The target here was a RatA family toxin, the toxin half of a type II toxin-antitoxin system, from a Gammaproteobacteria bacterium. The binder was an 88-residue helical minibinder, changed a residue or two at a time, with each candidate built on the running best. Every structure and every binding outcome below was computed, not measured, and would need experiments to confirm it.

Target sequence: MTVHSERRTLPFAQEQIFDLVADVERYPDFLPLWQAARSRRSEQDNDLYITDQTLQLGVVQKTFRTETRLQRPDQILVTSTDALFDEFMIKWLLEALPEHSCRVDFSLRCKAASPFLRPIFEVVLGSAAQSIVSAFERRALALYSR
Starting binder sequence: GPAPDYLARALQERLSRLPFRSEADRERMLRALRRIREVAARSRDPLFVISLRFLLGEAASAYEATGGRDTSESNATLDRLERILDAA

Predicted structure:
Amino acid sequence: MTVHSERRTLPFAQEQIFDLVADVERYPDFLPLWQAARSRRSEQDNDLYITDQTLQLGVVQKTFRTETRLQRPDQILVTSTDALFDEFMIKWLLEALPEHSCRVDFSLRCKAASPFLRPIFEVVLGSAAQSIVSAFERRALALYSR
Amino acid sequence: GPAPDYLARALQERLSRLPFRSEADRERMLRALRRIREVAARSRDPLFVISLRFLLGEAASAYEATGGRDTSESNATLDRLERILDAA
């Protein structure tokens, strides 16, 4: 089981951070863990997205499906019923602060179904989770030029 | 460190207990384990080593799922692992 929680204040508007995080198809451009991502909106629910993504886990690539619920601009919730996982949840909570700043609460819970896959996910996701908010901050700086 | 050592021991223990249908099947997987250990001794990339161990674990799981009666999936995974090891 990989569990991570982090709170950061970023010098960007809430909507800027929300739109950056919600655009999962761009993750391969700046997150080395993501090799590919394809996302589509649900035909029945405009705030629900289905994403198929491929992660690079050393010499192994794993493709899996997630469901993303968007509550713009406050929350992004990512869950999965993919057979790869016993449990998968990523949650972003965003709060606007004065002076074009945003409080970001990031949490992740992940348990791979395979006992041999769990240690690789713990190493990869544990490391990536500790740097993910910083990676989004650097991406925001590059895109928004504060 | 903790995760690499745990995986190496767990994999060795699993392979020692796996009811192989033939000596050839057992030797192929044990040879792959030895080759991964040799890579681990010289590698500066722990994620690479962990992922090699994962591939051998997947081959063992595929083998065990049919009791060695259908080795096609296990052999495909071992073929891939061996190609990676040959290049390493």

The starting design laid three of its helices against two neighboring parts of the target: a greasy helix running from Pro115 to Val124, and a strand-and-loop stretch from Leu57 to Lys62. From the binder's first helix, Leu7 rested on the target's Pro119 and Arg14 on its Phe116. The third helix did most of the work. Its Phe54 sat among the target's Val60, Lys62, Phe116 and Leu117, Leu55 covered Val60, and Ser51 hydrogen-bonded to the backbone of Val59. From the fourth helix, Arg80 made a hydrogen bond to that same Val59 backbone, with Ile84 packed alongside.

The first candidate carried two swaps on the binder's third helix, Phe48 to Met and Phe54 to Lys. It was strongly disfavored by the calculation, and the running best stayed put. Phe48 had covered the target's Val59, and Phe54 had filled the pocket around Val60 and Phe116. The new complex had no reliable modelled position, so its contacts can't be read. A charged lysine probably suits that mostly greasy pocket poorly.

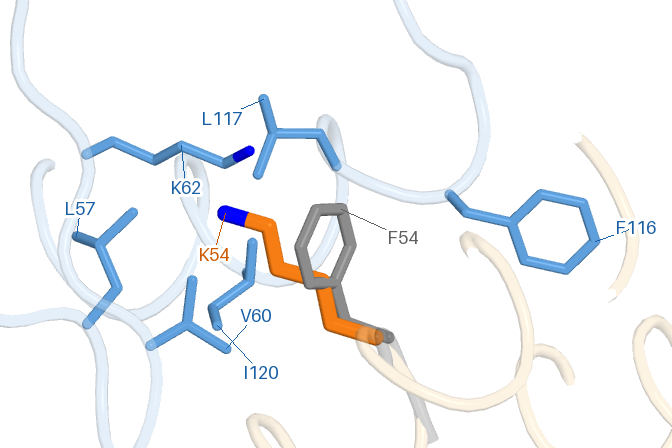
Phe54 to Lys near the target's Val60, Lys62, Phe116 and Leu117, laid onto the earlier pose, with the old side chain gray, the new one orange and the target blue. Each close-up shows one of several predicted models, with close polar atoms joined by dashes; a bond that most other predictions lack is treated as absent in the text.

Next came Leu52 to His on the third helix and Arg80 to Ile on the fourth. The pair underperformed in silico and was dropped. Leu52 had only grazed the target's Val59, whereas Arg80 had held that residue's backbone through a hydrogen bond. Isoleucine's side chain cannot hydrogen-bond, which may account for part of the loss, though the two swaps were never separated.

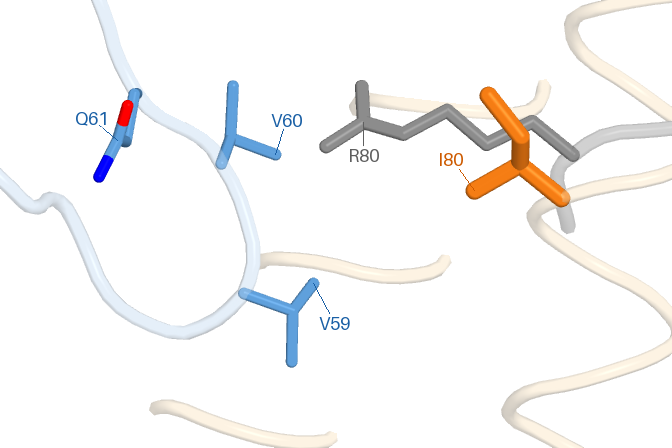
Arg80 to Ile on the binder, near the target's Val59, Val60 and Gln61.

Tyr6 to Val and Glu58 to Trp were tried together, on the first and third helices. The modelled interaction got much weaker, so neither was kept. Both original residues had made only light contact, Tyr6 with the target's Pro119 and Glu58 with its Lys62. Tryptophan gives up the negative charge that faced a positive lysine, a plausible cost, but the new pose was too uncertain to show what happened.

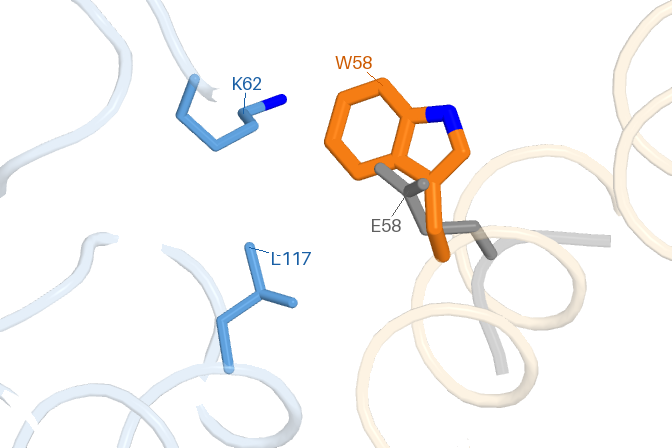
Glu58 to Trp on the binder, near the target's Lys62 and Leu117.

Another candidate paired Leu7 to Thr with Leu55 to Pro. Together they were expected to reduce affinity by a wide margin, and the running best held. Leu7 had packed against the target's Pro119 and Leu55 against its Val60. Threonine is smaller and more polar than leucine, and proline tends to disrupt a helix when placed inside one, so either swap could have done the damage.

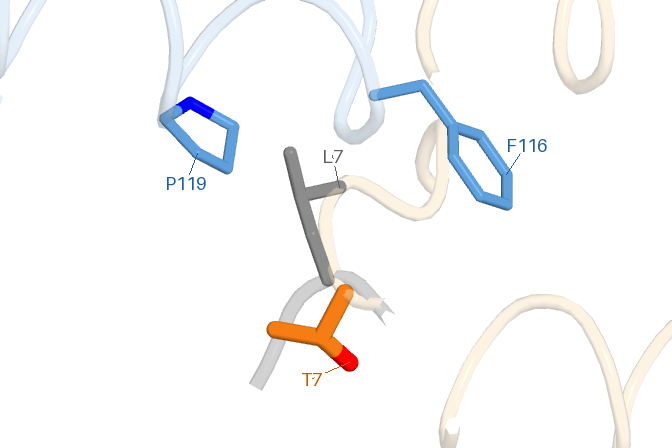
Leu7 to Thr on the binder, laid onto the earlier pose, near the target's Phe116 and Pro119.

Leu55 to Ala was then combined with Arg80 to Ile. The calculation disfavored this pair too, and it was not carried forward. Leu55 had covered the target's Val60 and Arg80 had bonded to the backbone of Val59. Alanine offers less greasy surface, and isoleucine has no polar group to replace the arginine's, so both changes plausibly loosened the grip on this stretch.

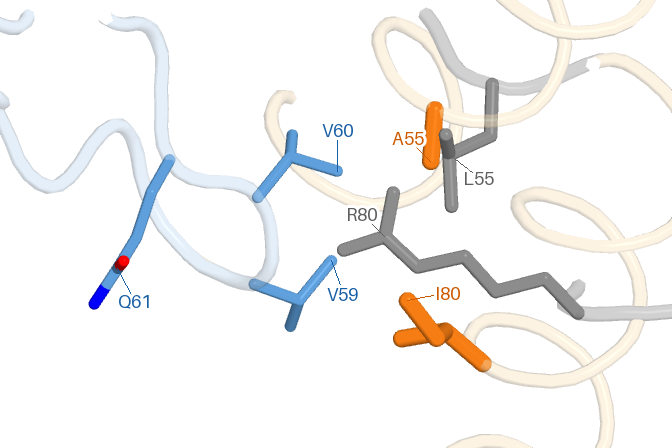
Leu55 to Ala and Arg80 to Ile on the binder, near the target's Val59, Val60 and Gln61.

Pro46 to Arg and Ala60 to Gly were both made on the third helix. This candidate outperformed the running best by a wide margin in silico and replaced it. Neither original residue had touched the target steadily; Arg46 didn't either, and Gly60 merely brushed Phe116. The visible changes were elsewhere: the binder's Tyr6 and Leu7 now reached the target's Val123, and Leu7 also reached Ile120, while Leu47, Ile50 and Phe54 each lost a contact. The contacts don't explain so large a gain, or say which swap mattered.

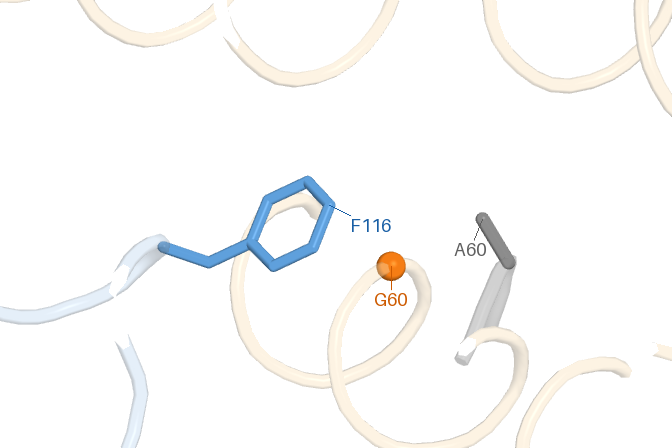
Ala60 to Gly on the binder, near the target's Phe116.

With those two swaps in place, Gly57 to Met and Ser61 to Tyr were tested. The pair was strongly disfavored, and the running best was unchanged. Gly57 had skimmed the target's Phe116 and Leu117, and Ser61 had hydrogen-bonded to Ser114 while resting on Phe116. Met57 and Tyr61 both packed on Phe116, but the bond to Ser114 was gone, and so were contacts from the binder's Arg14, Leu15 and Phe54. Two bulky side chains were perhaps too much for this spot.

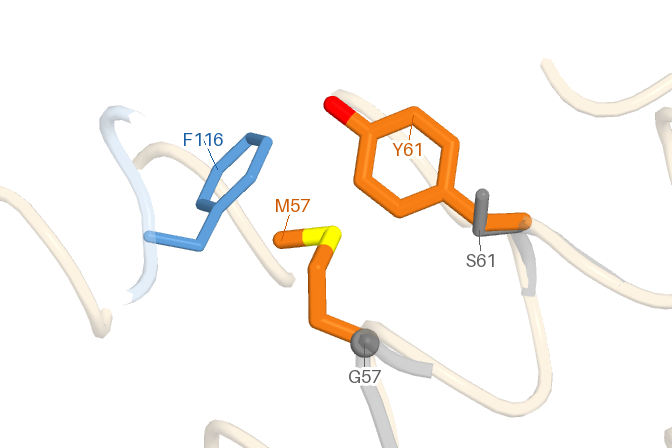
Gly57 to Met and Ser61 to Tyr on the binder, near the target's Phe116, with the old binder laid onto the new pose.

Leu47 to Asn and Glu64 to Met followed, near opposite ends of the third helix. The combination was expected to enhance affinity and became the running best. Asn47 kept the contact with the target's Leu57 but gave up Gly58. Met64 packed on both Pro115 and Phe116, where Glu64 had met only Phe116. A greasy methionine probably suits those neighbors better than a charged glutamate, though the gain belongs to the pair.

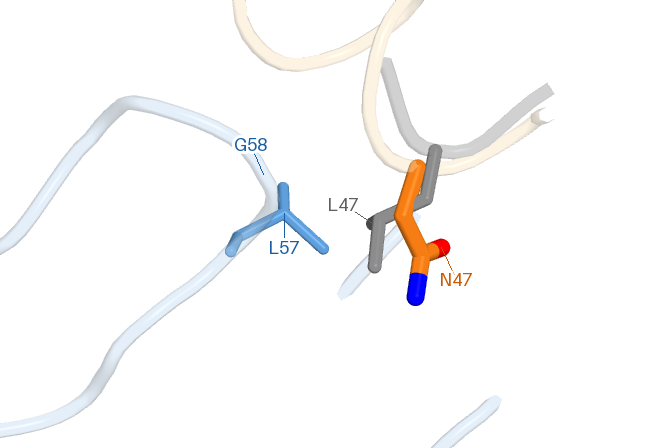
Leu47 to Asn on the binder, near the target's Leu57 and Gly58.

Two arginines were changed at once, Arg14 to Leu and Arg80 to Glu. The modelled interaction became far weaker, and both arginines stayed. Arg14 had hydrogen-bonded to the backbone of the target's Pro115 while lying on Phe116 and Pro119, and Arg80 had bonded to the backbone of Val59. Leucine cannot make such a bond through its side chain, and glutamate reverses the charge at position 80. No dependable pose came out to show which mattered more.

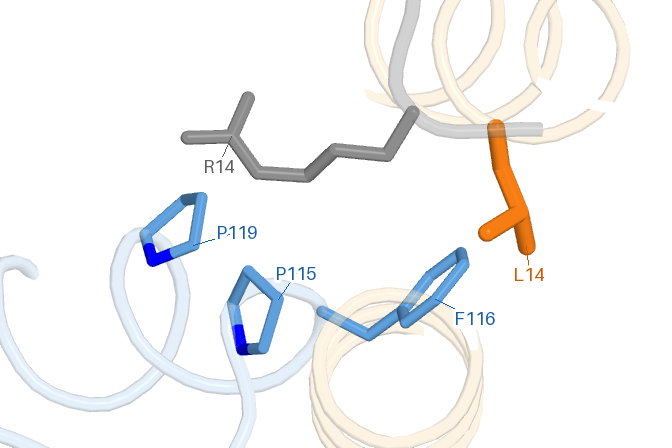
Arg14 to Leu on the binder, laid onto the earlier pose, near the target's Pro115, Phe116 and Pro119.

Asn47 to His and Ile84 to Leu made a gentler pair. The calculation saw practically no difference, so the running best was retained. His47 still packed on the target's Leu57, and Leu84 still packed on Val59. Each swap stayed close to the original in character, one polar and one greasy, which fits the flat result.

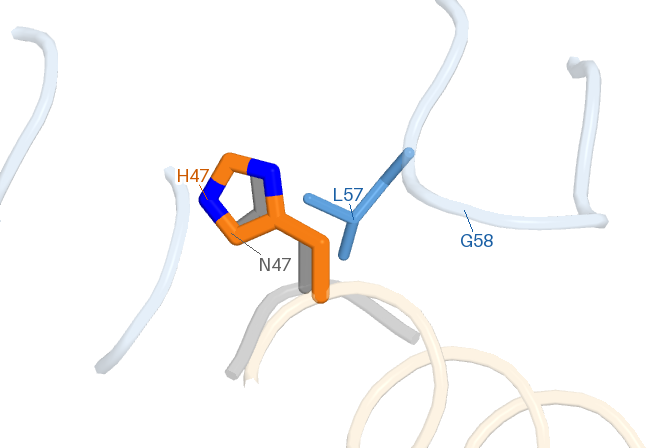
Asn47 to His on the binder, near the target's Leu57 and Gly58.

Leu55 to Ile and Ser61 to Asn were also modest on paper. Even so, the candidate underperformed in silico and was set aside. Ile55 still covered the target's Val60, and Asn61 kept the hydrogen bond to Ser114. The one listed loss was a contact between the binder's Ser51 and Val59, which seems too little to explain the drop.

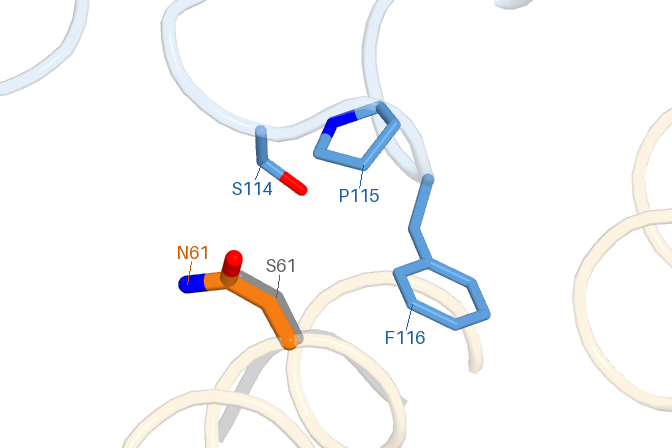
Ser61 to Asn on the binder, near the target's Ser114, Pro115 and Phe116.

Asn47 to Ile and Ser51 to Leu put two greasy residues on the third helix. This pair was heavily disfavored by the calculation and went no further. Asn47 had packed on the target's Leu57, while Ser51 had nestled against Gly58, Val59 and Val60 and bonded to the backbone of Val59. Leucine is bulkier than serine and cannot replace that bond, a likely part of the problem, though the new arrangement was not modelled with confidence.

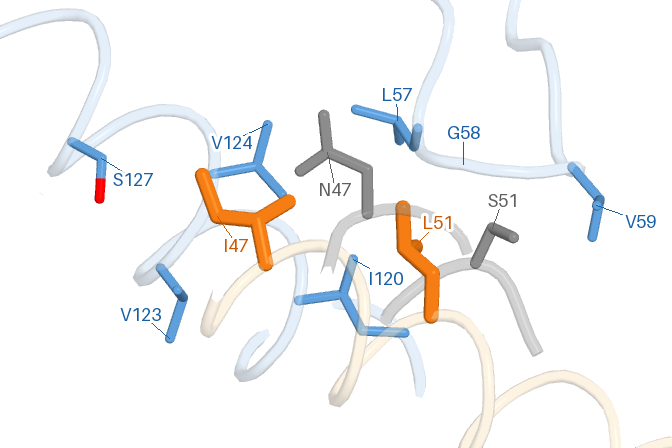
Asn47 to Ile and Ser51 to Leu on the binder, near the target's Leu57, Gly58 and Val59.

Arg53 to Phe came together with Gly57 to Ala. The two were favored by the calculation and joined the running best. Phe53 only grazed the target's Ile120, just as Arg53 had. Ala57 packed on Phe116 and Ile120, where glycine had made only slight contact. Alanine's small greasy side chain may fill that space neatly, but the swaps were not tested apart.

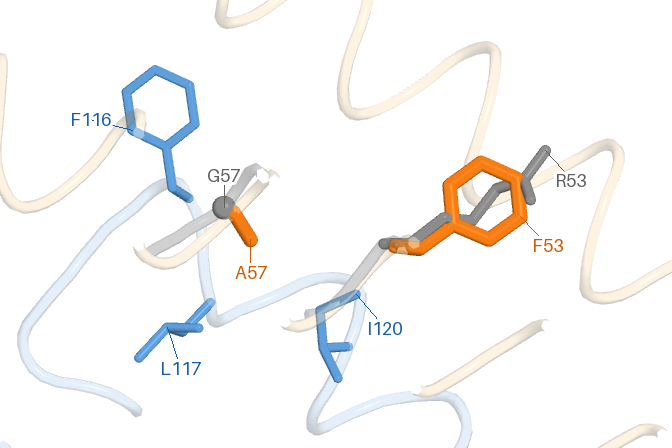
Arg53 to Phe and Gly57 to Ala on the binder, near the target's Phe116, Leu117 and Ile120.

Arg46 to Lys and Met64 to Pro were tried next. Predicted affinity was essentially unchanged, and the running best stood. Lys46 preserved the positive charge at a position that hardly touched the target. Pro64 lost the methionine's contacts with Pro115 and Phe116, yet the binder's Phe54 gained Phe121 and its Ser61 gained Phe116, which may have made up for it.

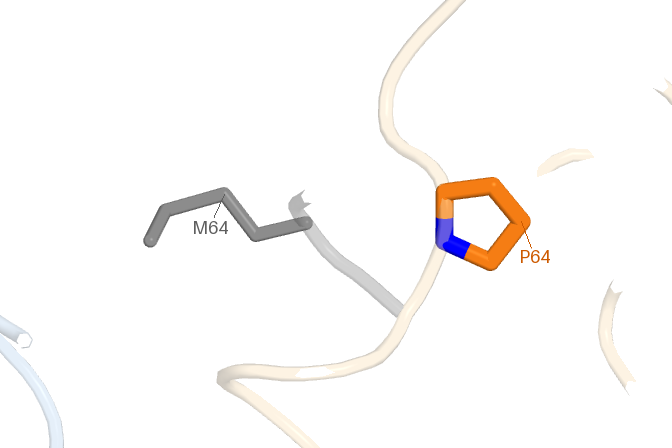
Met64 to Pro on the binder, with the old binder laid onto the new pose and no target residue close enough to be drawn.

Arg14 to Tyr and Phe54 to Trp brought in two large aromatic residues. The modelled interaction was neither stronger nor weaker to any real degree, so the design was left alone. Tyr14 packed on the target's Pro115, Phe116 and Pro119, though without the arginine's hydrogen bond. Trp54 kept Val60, Lys62 and Ile120, and traded Leu117 for Leu57 and Val124. Aromatic surface seems to serve at both positions.

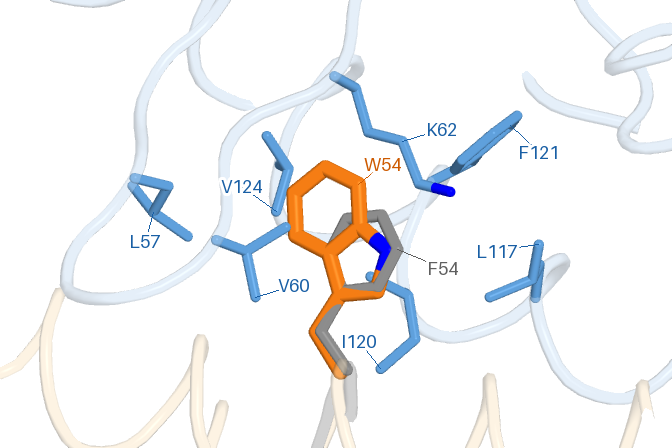
Phe54 to Trp on the binder, near the target's Val60, Lys62, Leu117 and Ile120.

Leu18 to Phe and Leu52 to Tyr likewise enlarged two side chains. They matched the running best in silico without beating it, and were not adopted. Phe18 covered the target's Phe116 just as Leu18 had, and Tyr52 newly packed on Val59. The extra contacts brought no predicted benefit, and the model doesn't say why.

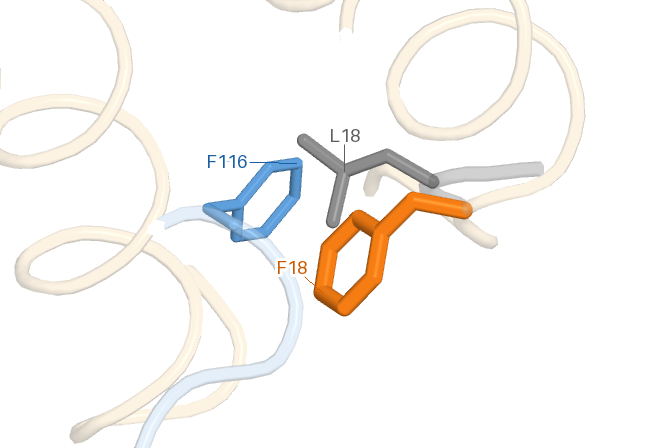
Leu18 to Phe on the binder, near the target's Phe116.

The overall best was therefore the candidate that brought in Phe53 and Ala57, which also carried Arg46, Asn47, Gly60 and Met64. It was predicted to bind far better than the starting design.

Best binder sequence: GPAPDYLARALQERLSRLPFRSEADRERMLRALRRIREVAARSRDRNFVISLFFLLAEAGSAYMATGGRDTSESNATLDRLERILDAA

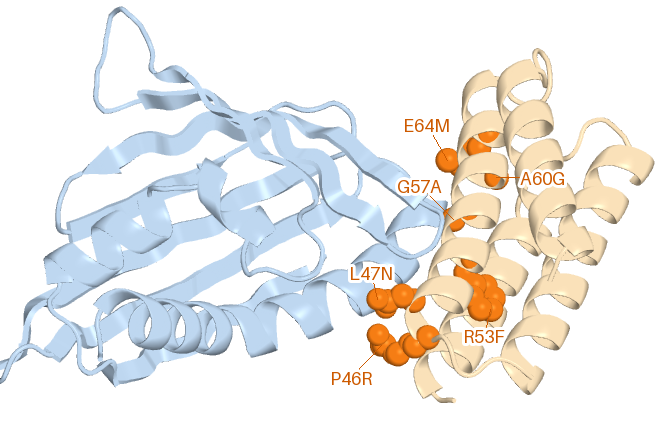
The whole final complex, with the target pale blue, the binder pale orange and the side chains that differ from the start shown as orange spheres.

What the predictions favor is a greasy face with a few well-placed polar groups. Against the target's helix, Leu7 covers Pro119, Ile120 and Val123, while position 54 calls for a large aromatic: Phe and Trp scored alike, and the pair containing Lys fell badly. Position 57 seems to want something small, since Ala came with a gain and Met with a large loss, each alongside another swap. Position 64 is more forgiving, as Met and Pro came out level.

Around the target's Val59, the polar contacts look worth protecting. Ser51 and Arg80 both hydrogen-bond to its backbone, and every pair that replaced either one was predicted to be worse. Leu55 belongs with them, since Pro, Ala and Ile all appeared in losing pairs. Ser61, bonded to the target's Ser114, also fared best unchanged, and Glu58 forms a salt bridge with Lys62 that is probably worth keeping. Arg14 can apparently give way to Tyr, while Leu there was tested only beside a charge reversal at position 80.

The things to avoid, then, are a positive charge in the greasy pocket, bulk where Ser51 and Ser61 sit, and proline in the middle of the contacting helix. Because every candidate changed two residues at once, these are leanings rather than rules, and single swaps would be the natural way to test them.